The target is the pyrroloquinoline quinone biosynthesis peptide chaperone PqqD from a Vulcanimicrobiota bacterium: MTAPSRPQLGKGVKLRHDRDGGVMLLVPEGALVLNPPAAMALGLVDGKRTLSEIVDAVVERFDVAPDRAADDIGTLLDRLAERGFILPAANEAS

The starting design is a 73-residue minibinder: SEEEIIESRVKEGLRVAKKLFKEDPGKRKLTIIVIHPDYEPGKVGNTLEVVFTKSKKGKISYKVVSYEPFSLN

Predicted starting complex, target first:
Amino acid sequence: MTAPSRPQLGKGVKLRHDRDGGVMLLVPEGALVLNPPAAMALGLVDGKRTLSEIVDAVVERFDVAPDRAADDIGTLLDRLAERGFILPAANEAS
Amino acid sequence: SEEEIIESRVKEGLRVAKKLFKEDPGKRKLTIIVIHPDYEPGKVGNTLEVVFTKSKKGKISYKVVSYEPFSLN
Repeated sequence: MTAPSRPQLGKGVKLRHDRDGGVMLLVPEGALVLNPPAAMALGLVDGKRTLSEIVDAVVERFDVAPDRAADDIGTLLDRLAERGFILPAANEAS
Repeated sequence: SEEEIIESRVKEGLRVAKKLFKEDPGKRKLTIIVIHPDYEPGKVGNTLEVVFTKSKKGKISYKVVSYEPFSLN
């Protein structure tokens, strides 16, 4: 899926916020440990936002170069999609 | 320096693994992926995959499966 894709979390995958401020993505075989920009990006993965919208939000909140944020978040989501942790939304259906 | 990054990421993963093992005492194996699109000076974003295994005696060991830097050619 290209830029209009609206990613969502796969089955058995959920974002967990701990009281100490740590954030992880729980998956069936374990977890992904996230730093703050990655945690924000994955928190915006809701089946409604496009990749561009997620990147814009992260750039606005964190002092990161937009080109770098787009590349890194895109790579992150691609890697997770390869493992089934991220799915294309049913946005084309509704 | 790459060694130091890997050690740091393993430490982060271990903290999470210990927490998850404690929450589910029957769990004996966890795959932890430590993801850092981190841009601090002198650092490169990276992904580290580590498998943590808990023995029947409760000893935790680990094996680094892969290390992939993010942002440099």

The binder's first strand pairs with the target strand at A31 and V33. On one side, the binder's helix covers target M24 and meets charged R16, D18 and D20. On the other, its loops and remaining strands face a helical target surface bearing D72, L76, R79 and R83. All structures and binding effects here come from computation, not measurement.

The first trial combines I35->V and E49->R. Binder I35, in the pairing strand, rests on target L32 and L76, while E49, in the second strand, forms a salt bridge with target R83. Together the swaps leave predicted binding about the same, and neither is kept. Valine retains the backbone hydrogen bond but loses the packing, and arginine puts like charges together. The contacts do not explain this tolerance.

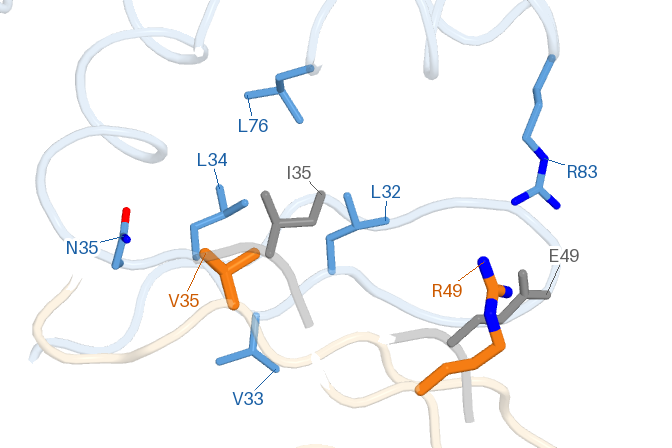
I35->V and E49->R near target L32, L76 and R83, with old side chains gray, new ones orange and target residues blue. Here and below, any dashes link polar atoms that lie close in one sampled model; the discussion ignores those that don't recur across predictions.

The next trial makes I33->T, at a strand residue lying against target L32, and L72->E, at a loop residue without steady contact. The modelled association seems to improve, and this design becomes the baseline. Threonine keeps the same contacts, glutamate grazes target R68, and binder I35 gains a backbone bond to target N35. Longer strand pairing or charge attraction may help, but neither swap is isolated here.

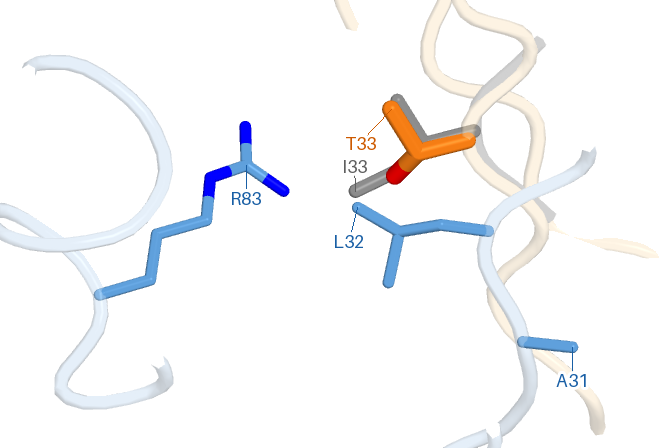
I33->T beside target A31, L32 and R83.

I32->L and F70->Y alter a strand residue touching target A31 and a loop residue touching target D72. Carrying both, the binder is expected to attach less firmly. Leucine still meets A31, but tyrosine only brushes target R68. Although contacts appear elsewhere, binder I35 loses its packing against target L32 and its backbone bond to N35, suggesting a shifted fit.

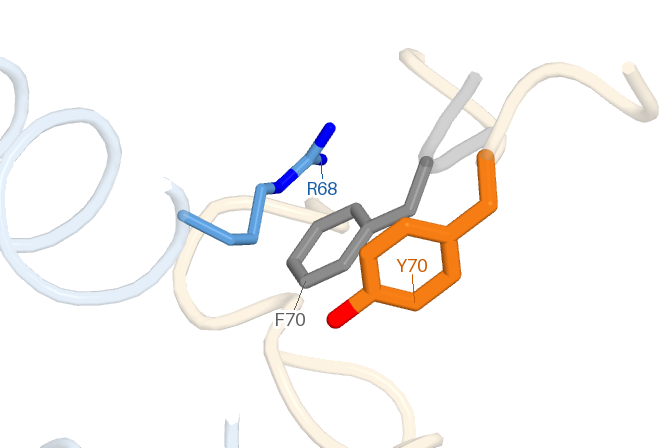
F70->Y near target R68, with the old binder overlaid on the new pose.

I35->K alone replaces a side chain nestled among target L32, L34 and L76. Introduced into the baseline, it impairs predicted binding. Lysine loses that packing and the backbone bond to target N35, and lies near target R79. A positive charge probably suits neither the leucine patch nor the neighbouring arginine.

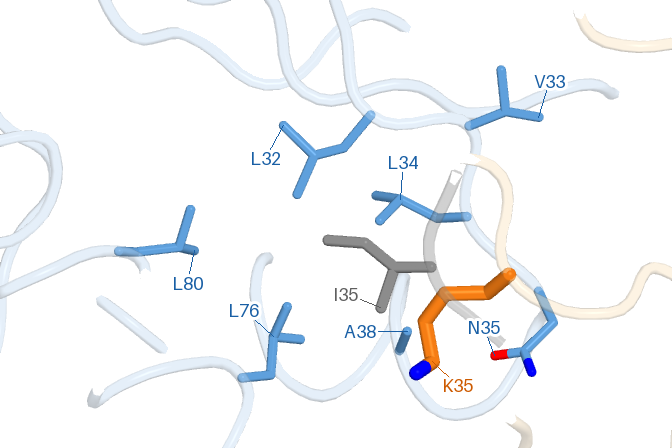
I35->K among target L32, L34, L76 and L80.

Another trial joins L20->S and E23->Q in the helix with E68->M in the third strand. Binder L20 lightly touches the surface around target M24, while E23 and E68 form salt bridges with target R16 and R79, respectively. The computed association seems to deteriorate sharply. No reliable pose emerges, so the new contacts are unknown, though removing two charge pairs at once is a plausible cause.

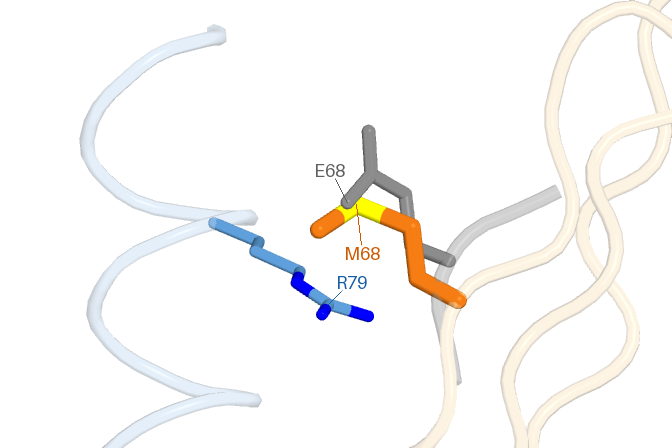
E68->M beside target R79.

E23->L changes only the helix's partner for target R16. With this swap, the binder is predicted to hold less firmly. Leucine makes only glancing contact with the arginine and cannot balance its charge, which suggests that the salt bridge contributes.

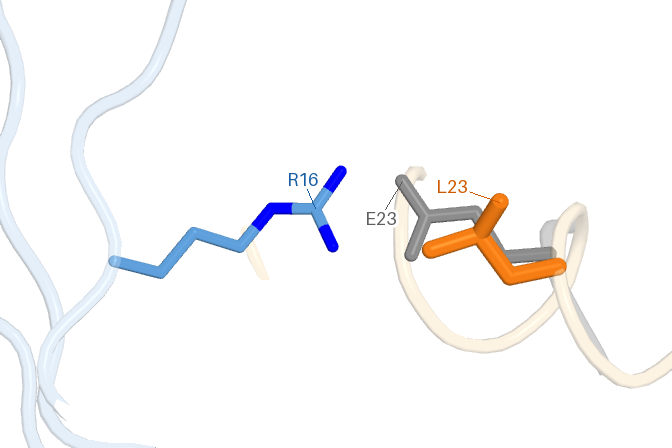
E23->L beside target R16.

K19->N, I35->W and D38->K come together. Binder K19 pairs with target D18 and D20, I35 occupies the leucine patch, and the loop backbone at D38 bonds to target D72. The combination weakens modelled binding. Asparagine and lysine make no steady contacts, while tryptophan meets target A38, D72 and L76 but leaves L32 and L34. Lost salt bridges or an oversized ring could each be responsible.

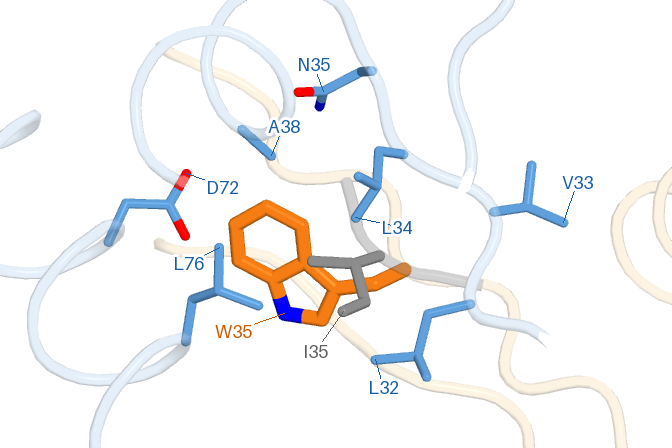
I35->W among target L32, L34, A38, D72 and L76.

K43->L alters a loop residue that makes a backbone hydrogen bond with target R68. The predicted association seems to hold, and the baseline stays. Leucine reaches a largely nonpolar target patch including P37, V58, V64 and I73, but binder E68 loses its salt bridge with target R79. Gain and loss may cancel.

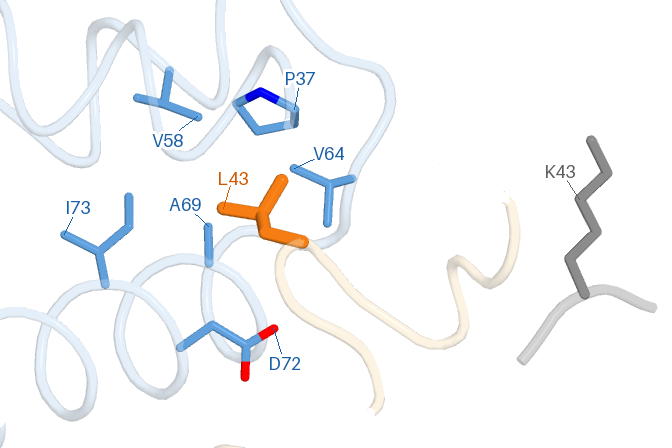
K43->L near target P37, V58, V64 and I73, with the old binder overlaid on the new pose.

The following trial makes T33->V, Y39->L and P69->D. Binder T33 lies against target L32, loop residue Y39 covers target P37, V64 and A69, and P69 skims target R79. The binder is expected to attach with about equal firmness, so the swaps are dropped. Valine adds contact with target R83, leucine trades target A69 for D72, and aspartate remains peripheral. Binder I35 loses its bond to target N35, perhaps offsetting any gain.

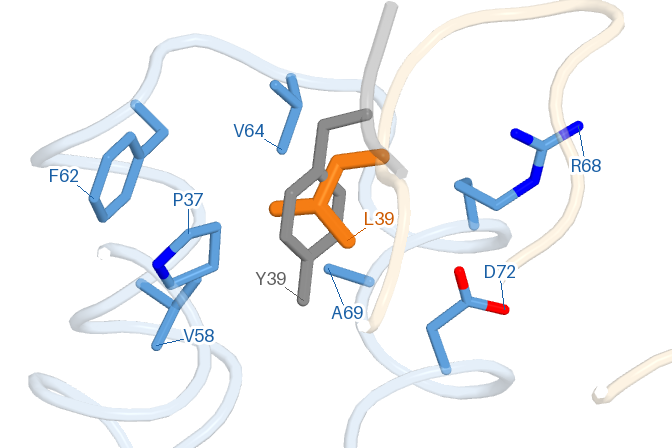
Y39->L near target P37, V64, A69 and D72.

Y39->F removes just the hydroxyl from the ring lying on target P37, V64 and A69. This swap greatly boosts predicted binding and is carried forward. Phenylalanine keeps those contacts and adds target R68 and D72, while binder I35 reaches target L80. Without a polar group to accommodate, the ring probably settles more closely into this mostly hydrophobic patch.

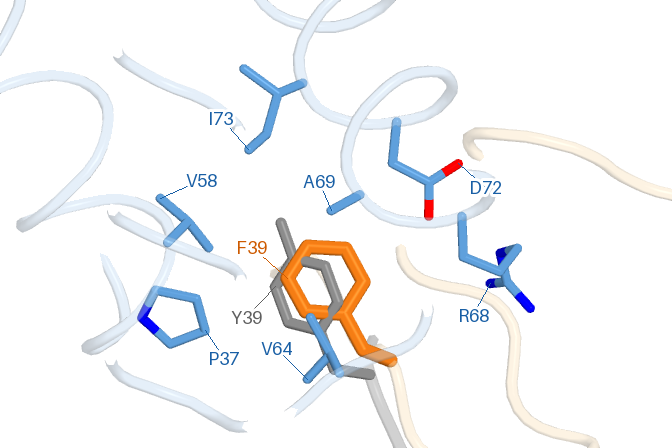
Y39->F among target P37, V64, R68, A69 and D72.

L30->Q, I35->K and D38->Y are tried on this new baseline. Binder L30 grazes target E29 and G30, I35 fills the leucine patch, and D38 makes a backbone bond with target R68. The modelled association seems to deteriorate severely. Glutamine changes little and tyrosine finds target P37 and D72, but lysine loses both packing and strand pairing and sits near target R79. Its earlier effect alone makes lysine a likely contributor.

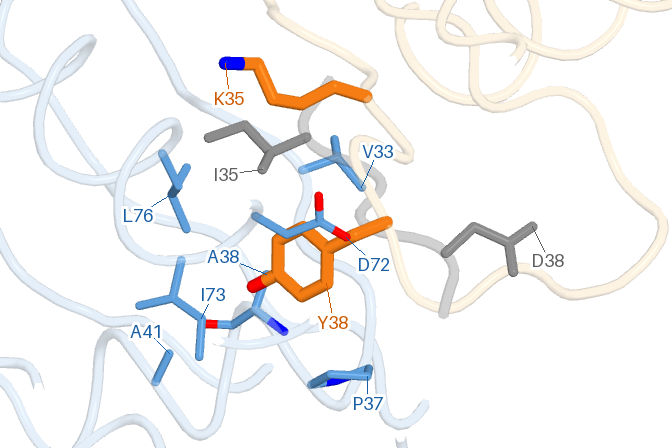
I35->K and D38->Y near target V33, P37, D72 and L76.

T33->I restores the starting residue at a strand position that bonds to target A31 and V33 and touches L32. The binder is predicted to attach about as firmly as before, and threonine stays. Isoleucine preserves these contacts and adds target R83. This position seems to work mainly through its backbone, accepting each β-branched side chain tried.

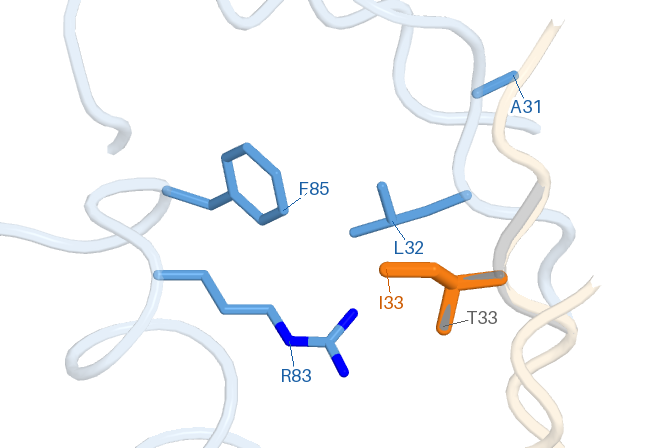
T33->I beside target A31, L32, R83 and F85.

V16->Y enlarges a helix residue resting on target M24 and V33, and T47->Q lengthens a second-strand residue just reaching target R79. The pair impairs computed binding. Tyrosine adds target G22 and glutamine lies along R79, while binder I35 loses target L80. The added bulk may displace the central strand, although the contacts give no clear explanation.

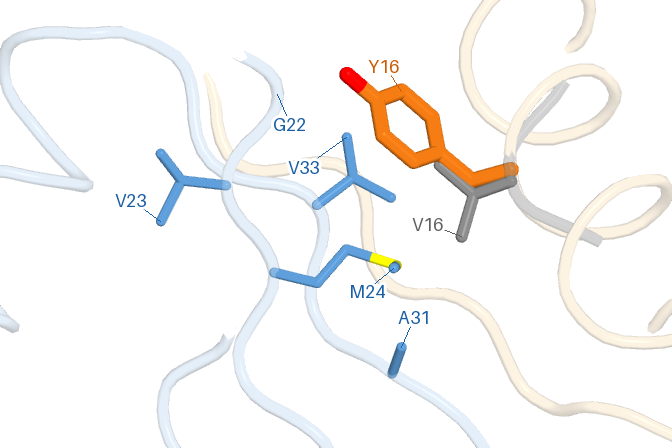
V16->Y near target G22, M24 and V33.

K27->M and F70->N both fall in loops. Binder K27 brushes target P28, whereas F70 lies across target D72, T75 and L76. The predicted association seems to worsen greatly. Methionine has no steady partner, asparagine scarcely reaches target T75 and R79, and binder I35 loses contacts with target L34 and N35. Removing the ring from the target helix is the likelier cause, though the swaps are not separated.

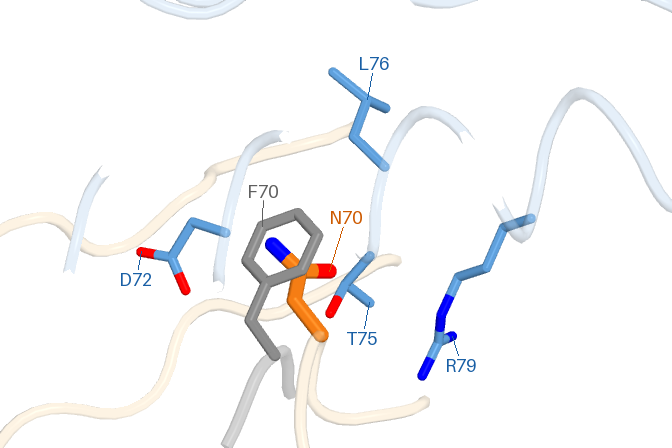
F70->N beside target D72, T75, L76 and R79.

D38->E and F39->M change adjacent loop residues, the first bonded through its backbone to target R68, the second seated in the patch around target V64. The binder is expected to attach less firmly. Glutamate keeps the bond and methionine covers much the same patch, but binder I35 and P37 lose some earlier contacts as others appear. A flexible chain may brace this loop less well than a ring.

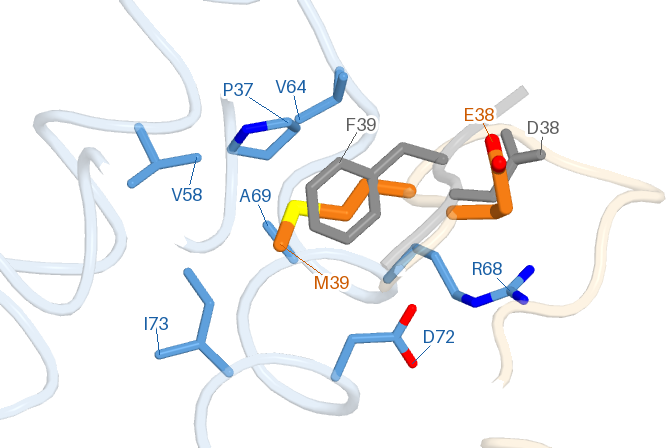
F39->M and D38->E near target P37, V64, R68, D72 and I73.

T31->N, T33->I and P37->L span the pairing strand and the loop after it. Binder T31 bonds to target E29 and A31, T33 touches target L32, and the proline rests on target N35, P37 and A38. Swapped into the baseline, they boost predicted binding and are kept. Both strand positions retain their contacts, while leucine extends to target D72 and L76, and binder T47 and F70 gain contacts with target R79. Since T33->I alone changes little, leucine's reach is a plausible explanation, but its share is not isolated.

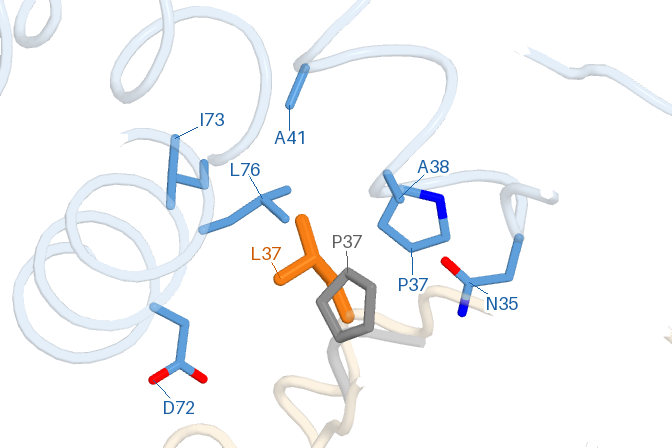
P37->L among target N35, P37, A38, D72 and L76.

This design is the best overall, with predicted binding far better than at the start. It carries T31->N, P37->L, Y39->F and L72->E, with position 33 back at isoleucine: SEEEIIESRVKEGLRVAKKLFKEDPGKRKLNIIVIHLDFEPGKVGNTLEVVFTKSKKGKISYKVVSYEPFSEN

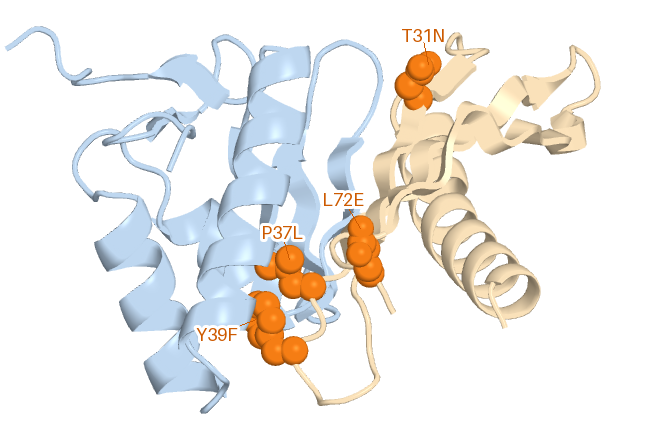
The final complex, with the target pale blue, the binder pale orange and side chains that differ from the start as orange spheres.

The predictions favor a binder whose positions 31, 33 and 35 pair with the target backbone from E29 to N35. Position 33 accepts threonine, valine or isoleucine, while 35 suits a branched aliphatic residue against the target's leucines. In the binder's loops, phenylalanine at 39 has the clearest support. Phenylalanine at 70 and leucine at 37 also appear favorable, on the evidence of combined swaps.

Around this nonpolar centre, the predictions favor complementary charges, most clearly binder E23 against target R16, and less certainly binder K19 against target D18 and D20 and binder E68 against target R79. They disfavor lysine at 35, loss of the acid at 23 and a ring hydroxyl at 39. More tentatively, they argue against polar replacements at 70 and large aromatic side chains at 16 or 35.